Reading a minibinder's interface with an oxidoreductase subunit

The surface our binder covers is mostly helical, with loops alongside, and mixes aromatic and aliphatic side chains with polar groups. It belongs to NAD(P)H-dependent oxidoreductase subunit E from a Syntrophobacteraceae bacterium, and the sequence may represent just one domain.

Target sequence: MSVEDIARRWLGQLGMVTGALHELQEQFGYIDEGALNQLAAALQTPVSQFYGVATFYAAFRLKPRGQHHLEVCHGTACHIRGAATLTQRLERELRVTCGETTADRVYSLEPIRCLGCCGLAPVVRLDGVIHGRQTHHRIGRLLRSLHGEEHHDGKAEH

Starting binder, 91 residues: GLRDFFKGMSKSELKRMFSFPLLEEMQYLISAKQKGDPKFREELEGFFRELEELERMANSGSSKEAKALREVLQSEEFRKSLKEFLKKVNQ

This is the structural model for those sequences.
Amino acid sequence: MSVEDIARRWLGQLGMVTGALHELQEQFGYIDEGALNQLAAALQTPVSQFYGVATFYAAFRLKPRGQHHLEVCHGTACHIRGAATLTQRLERELRVTCGETTADRVYSLEPIRCLGCCGLAPVVRLDGVIHGRQTHHRIGRLLRSLHGEEHHDGKAEH
Amino acid sequence: GLRDFFKGMSKSELKRMFSFPLLEEMQYLISAKQKGDPKFREELEGFFRELEELERMANSGSSKEAKALREVLQSEEFRKSLKEFLKKVNQ
């Protein structure tokens, strides 16, 4: 499905921006800047509206992922509860700038504006799994699990 | 970095940044319901959880961001849109 096909499907529809973003991400795995520029042009809509939605909701990915993908909520609720400090720590520990992937492609760190992690702020999502109330101590434990090989207590089968 | 995302924005800019995605999501969910999208219920529940967090933040914060969000959530336009949305997704 091409970007033009997505645009034809959504032009004039309720929730056009959000719906087209969902389809773009489903087709390409993330919201590619070039593809998004083409989509916005085909929908005759400022690209800033697409970025506004894509950065607001946790469902959208703006970058390809590293082997381990960490997302820190920078939504308004999490900002108040200290998301900036958590992000600084992750940047330091992983040696990555927020919004980027490490040179060895092991980690990617991305800001998101979280709406759905209600009473769990500050929130990190690691490889799709939500980790709430991530104090500096809890983040330390999470990061140690990433630096070593994962330890599995569950055995699949003999 | 993105921790400066809201830095330097006026209150009116912040209000637009909050209002547009919220209105867009409501319209998208109406469309998803009408089309029989199998993810509709999950996405609807996610939206309500997110809205509850935004209401909590708006009511507890004193920052320029929190005040702007409170004004959006209390605005006649948003409340009217939310009422209309609730009617359509509960049909």

Every structure and outcome here comes from computation, and none has been checked at the bench. Each mutant is compared with the template, meaning the best design so far. All swaps are in the binder, whose first helix initially lies across target residues including T18, H22, V53, F56 and Y57.

Q: What happens with F to N at position 20 and G to R at position 46?

A: Predicted affinity decreases sharply. In the template, F20 rests against the target's Q49 and V53, while G46, in the second helix, makes no lasting contact. The mutant cannot be placed reliably. Losing a hydrophobic ring beside valine may be costly, but the swaps cannot be judged separately.

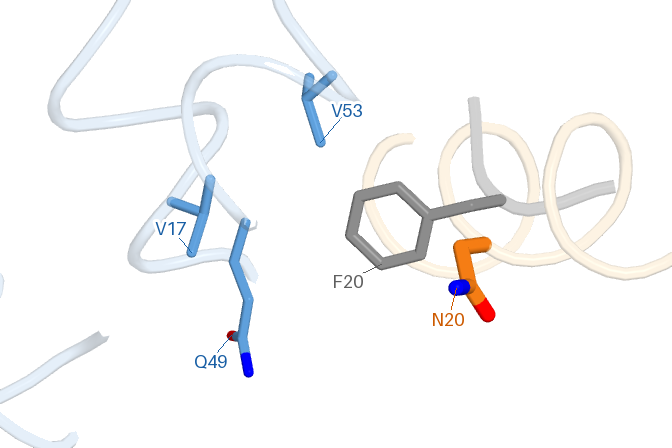
F to N at position 20 near target V17, Q49 and V53, with the old side chain gray, the new one orange and target residues blue. Here and below, any dashes link polar atoms that lie close in one sampled model; a bond that most other predictions lack is treated as absent in the text.

Q: How about P to Y at position 21, E to Y at position 24 and R to T at position 49?

A: This is a much poorer predicted binder. P21 sits against the target's V53, F56 and Y57, E24 hydrogen-bonds to the target's T18 and nearby backbone, and binder R49 is peripheral. The mutant's position is uncertain; two bulky rings may crowd this close approach.

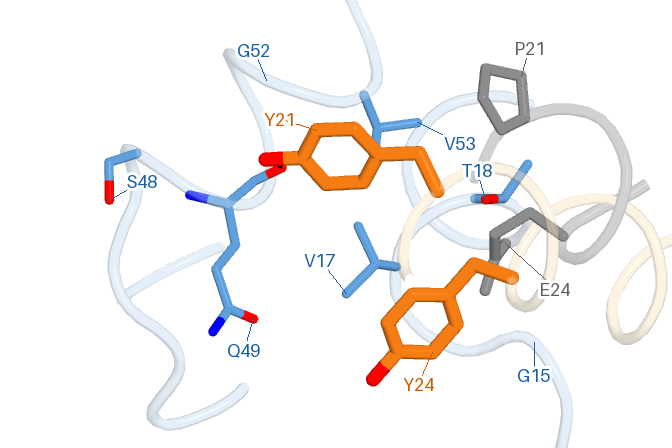
The tyrosine swaps at positions 21 and 24, with target V17, T18, G52 and V53.

Q: Suppose we make F to Y at position 20, E to A at position 24 and Q to E at position 27?

A: The result is a predicted loss, with no dependable binding arrangement. Alanine cannot make the side-chain hydrogen bonds of E24. The other swaps add a hydroxyl where F20 meets the target's V53, and a charge where Q27 meets its L14. Any of these could contribute.

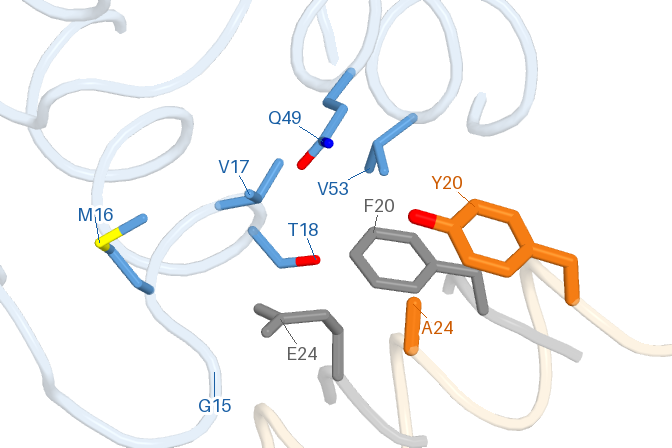
F to Y at position 20 and E to A at position 24, with target V17, T18, Q49 and V53.

Q: What follows from F to Q at position 18 and E to Y at position 53?

A: Predicted affinity decreases. F18 lies against the target's F56, whereas binder E53 has no consistent partner. The mutant finds no well-defined placement, perhaps because polar glutamine is a poor substitute in an aromatic pairing.

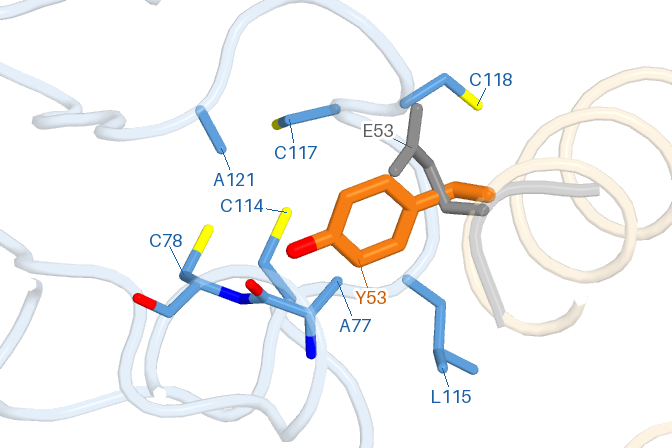
E to Y at position 53, overlaid on the template's pose, near target C114, L115 and C117.

Q: And L to I at position 22, E to N at position 24 and R to V at position 49?

A: We get a poorer predicted binder, whose contacts cannot be read with confidence. L22 touches the target's F56, and isoleucine keeps that hydrophobic character. Asparagine, shorter than glutamate and uncharged, may fail to reproduce the hydrogen bonds of E24, though that swap is not isolated.

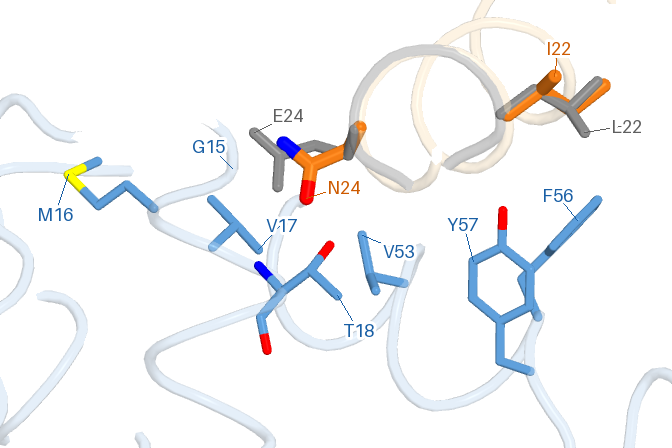
L to I at position 22 and E to N at position 24, overlaid on the template's pose, with target V17, T18 and F56.

Q: What do M to Q at position 17 and E to Y at position 25 do?

A: They bring a large predicted gain, and this mutant becomes the template. Position 17 only grazes the target's F56, before and after. E25 touched the target's Y57; Y25 also reaches its T18 and H22, hydrogen-bonding to the histidine. A ring with a polar tip plausibly suits this mixed patch. Still, the swaps come together and the binder shifts, bringing S31 against the target's W10 and drawing E50 off its Y57.

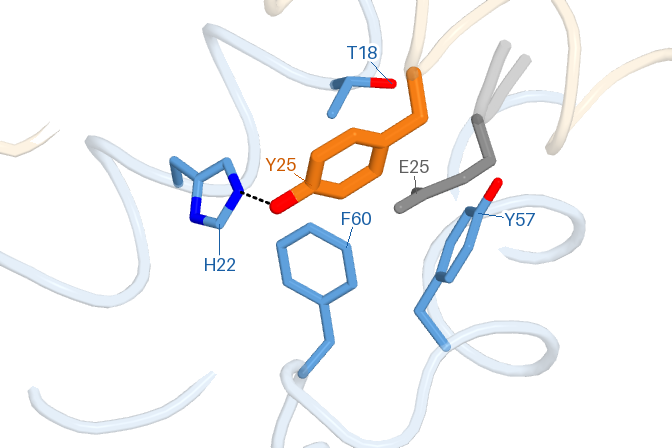
E to Y at position 25, with target T18, H22, Y57 and F60.

Q: Now consider Y to Q at position 25, S to V at position 31 and K to M at position 35. What changes?

A: Predicted affinity decreases steeply. The binder docks differently: Q25 merely brushes the target's R113, V31 moves from the target's W10 and L14 to F56, and M35 meets its T18, V53 and Y57. The hydrogen bonds of Y25 and S31 are gone, and the new hydrophobic contacts apparently do not compensate.

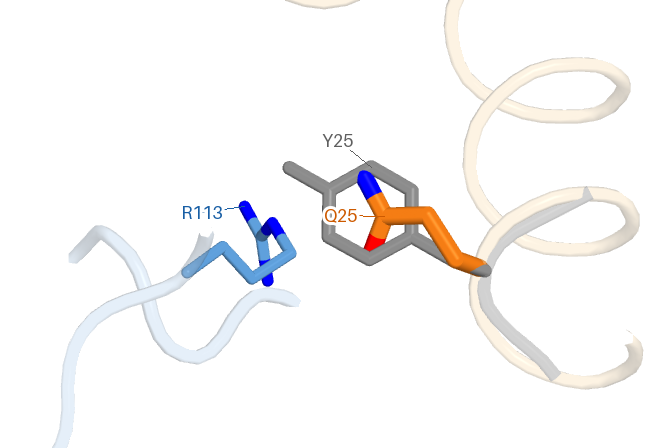
Y to Q at position 25, with the designs superimposed, near target R113.

Q: Where do E to S at position 24 and Y to N at position 28 take us?

A: To a large predicted loss, with no trustworthy placement. Y28 spans the target's W10, G15, T18, G19 and H22, where the glycines presumably let a broad ring lie close. Asparagine offers much less surface, and serine lacks the reach of E24 toward the target's T18.

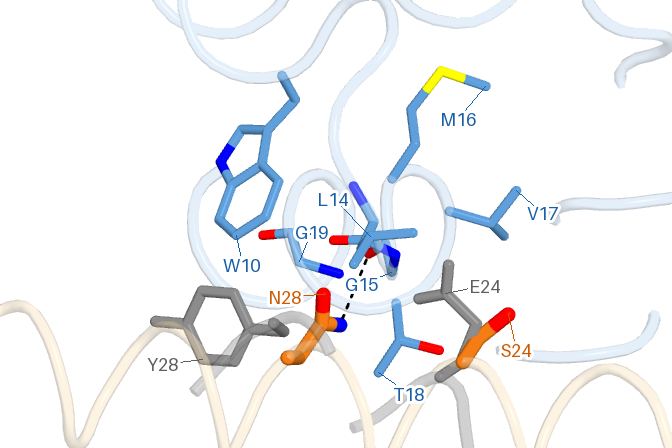
E to S at position 24 and Y to N at position 28, with target W10, G15, T18 and G19.

Q: What of L to P at position 22, E to K at position 24 and F to L at position 47?

A: This mutant is a far poorer predicted binder, and its docking is unresolved. Proline may distort the helix where L22 meets the target's F56, while lysine cannot accept hydrogen bonds as E24 can. F47 only skims the target's Y57 in the template.

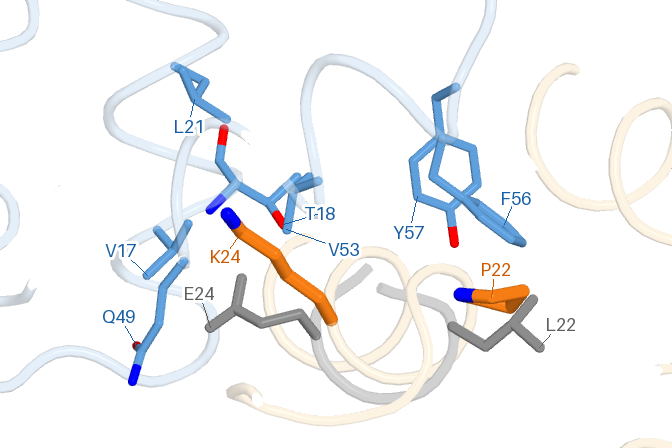
L to P at position 22 and E to K at position 24, overlaid on the template's pose, with target T18, V53 and F56.

Q: How does the binder respond to L to Y at position 2 and L to F at position 54?

A: Predicted affinity is essentially unchanged, so the template stays. Y2 firms up a faint contact with the target's T55, and F54 touches its Y57 as well as F56. Extra contact does not guarantee a predicted gain.

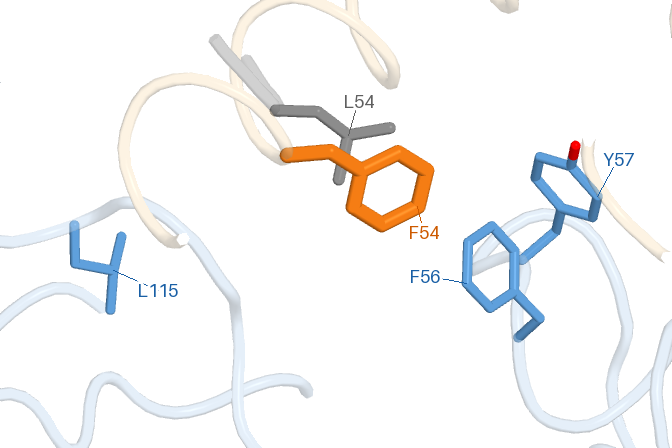
L to F at position 54, with target F56, Y57 and L115.

Q: What comes of P to A at position 21 and Q to I at position 27?

A: Predicted affinity increases, and both swaps carry forward. A21 still touches the target's V53 and F56 and keeps the backbone hydrogen bond to Y57, though it no longer packs there. I27 offers the target's L14 a hydrophobic partner. The binder shifts, bringing F5 and F6 against the target's G52, while S31 loses its hydrogen bond to target L14 and its contact with W10. Either swap might encourage this reseating.

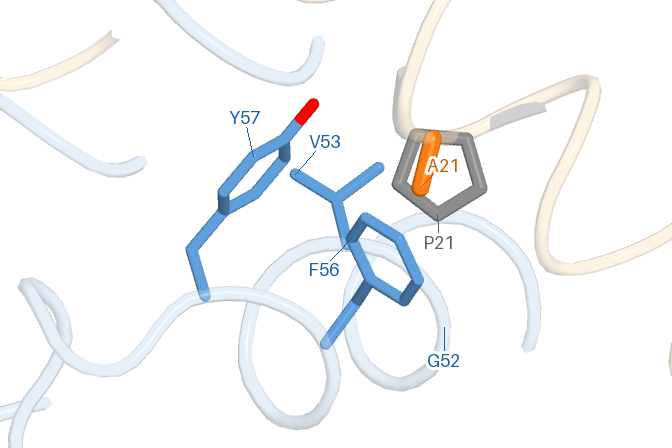
P to A at position 21, with the designs superimposed, beside target G52, V53, F56 and Y57.

Q: Next, what about L to M at position 2, L to I at position 22 and E to R at position 43?

A: This is a better predicted binder and our new template. L2 had no stable contact, but M2, in the opening loop, nestles among the target's I31, E33, Y51 and L62, with a backbone hydrogen bond to T55. R43 turns a glancing contact with the target's H22 into a hydrogen bond and forms a salt bridge with its E26, where glutamate would carry the same charge. I22 stays against the target's F56, so isoleucine alone probably does not explain the earlier loss.

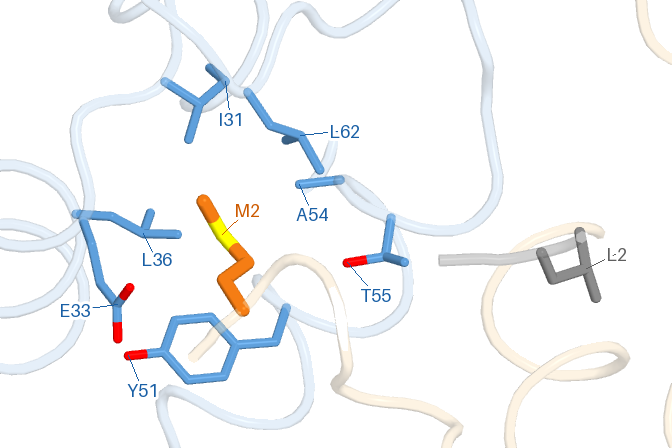
L to M at position 2, with the designs superimposed, among target I31, E33, Y51, T55 and L62.

Q: What is the effect of R to H at position 3 and F to L at position 18?

A: A predicted loss follows. H3 touches the target's T55 and L62 but lacks the salt bridge R3 made with its E100. Escaping the like charge of target K63 apparently does not make up for this. L18 still meets the target's F56, while M2 loses its hold on target I31, E33 and Y51.

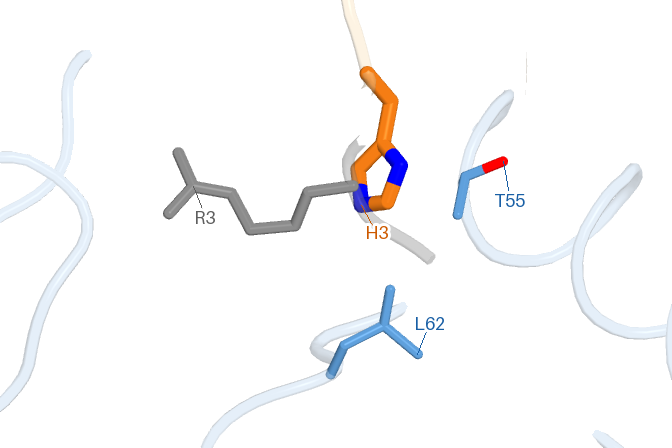
R to H at position 3, with the designs superimposed, beside target T55 and L62.

Q: Take F to V at position 5, Y to W at position 25 and L to A at position 54. How do they fare?

A: Predicted affinity decreases. V5 keeps the target's Y51 but loses S48 and G52, and A54 scarcely reaches its F56. W25 covers much the same patch as tyrosine, without the hydrogen bond to target H22. M2 also loosens, and a new salt bridge from binder E53 to target R113 seems insufficient compensation.

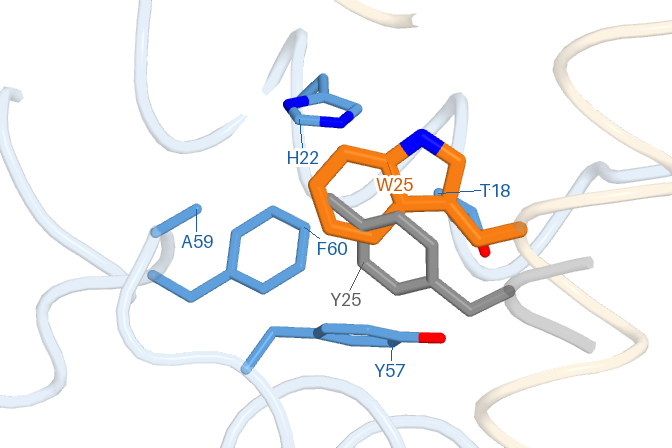
Y to W at position 25, with target T18, H22, Y57, A59 and F60.

Q: What results from M to P at position 2 and A to I at position 21?

A: The mutant is a poorer predicted binder. P2 retains only the target's Y51 and loses the backbone hydrogen bond to T55. I21 adds packing with the target's G52 and Y57, but F20 comes away from its Q49 and V53, suggesting that extra bulk displaces a neighbor.

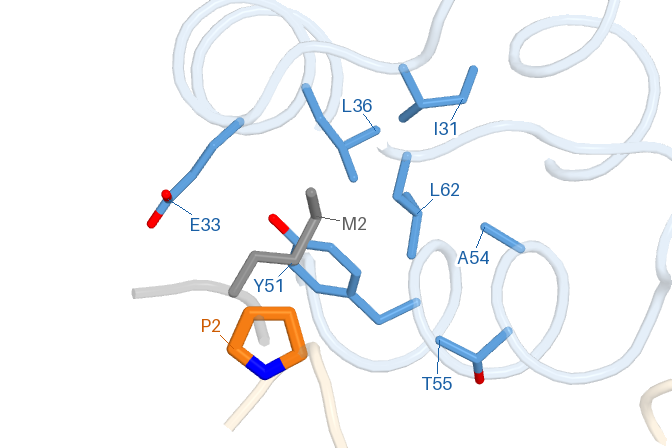
M to P at position 2, with target I31, E33, Y51, T55 and L62.

The best design overall is the template carrying M2, Q17, A21, I22, Y25, I27 and R43. It is a far better predicted binder than the start, with a confidently modelled interface.

Final binder: GMRDFFKGMSKSELKRQFSFAILEYMIYLISAKQKGDPKFRERLEGFFRELEELERMANSGSSKEAKALREVLQSEEFRKSLKEFLKKVNQ

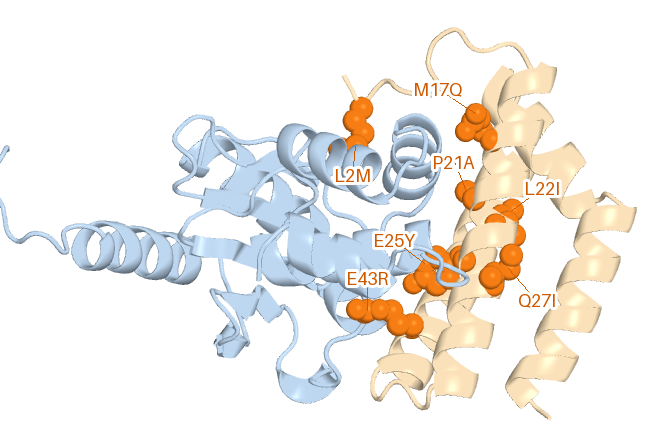
The final complex, with the target pale blue, the binder pale orange and side chains that differ from the start shown as orange spheres.

What does this target want? Since swaps always come in groups, individual preferences are inferences. In the first helix, the predictions favor glutamate at 24 for hydrogen bonds around target T18, tyrosine at 25 for target H22, and tyrosine at 28 over the target's glycines. They favor a small residue at 21, with phenylalanines at 18 and 20 and aliphatic side chains at 22 and 27 covering the target's F56, V53 and L14.

At the edges, they favor flexible, hydrophobic methionine at 2, phenylalanine at 5, a sizable hydrophobic residue at 54, and arginines at 3 and 43 facing the target's E100 and E26. They argue against bulk at 21, proline at 2 or 22, losing the rings at 18, 20, 25 or 28, and replacing E24, which accompanies a predicted loss every time it is tried.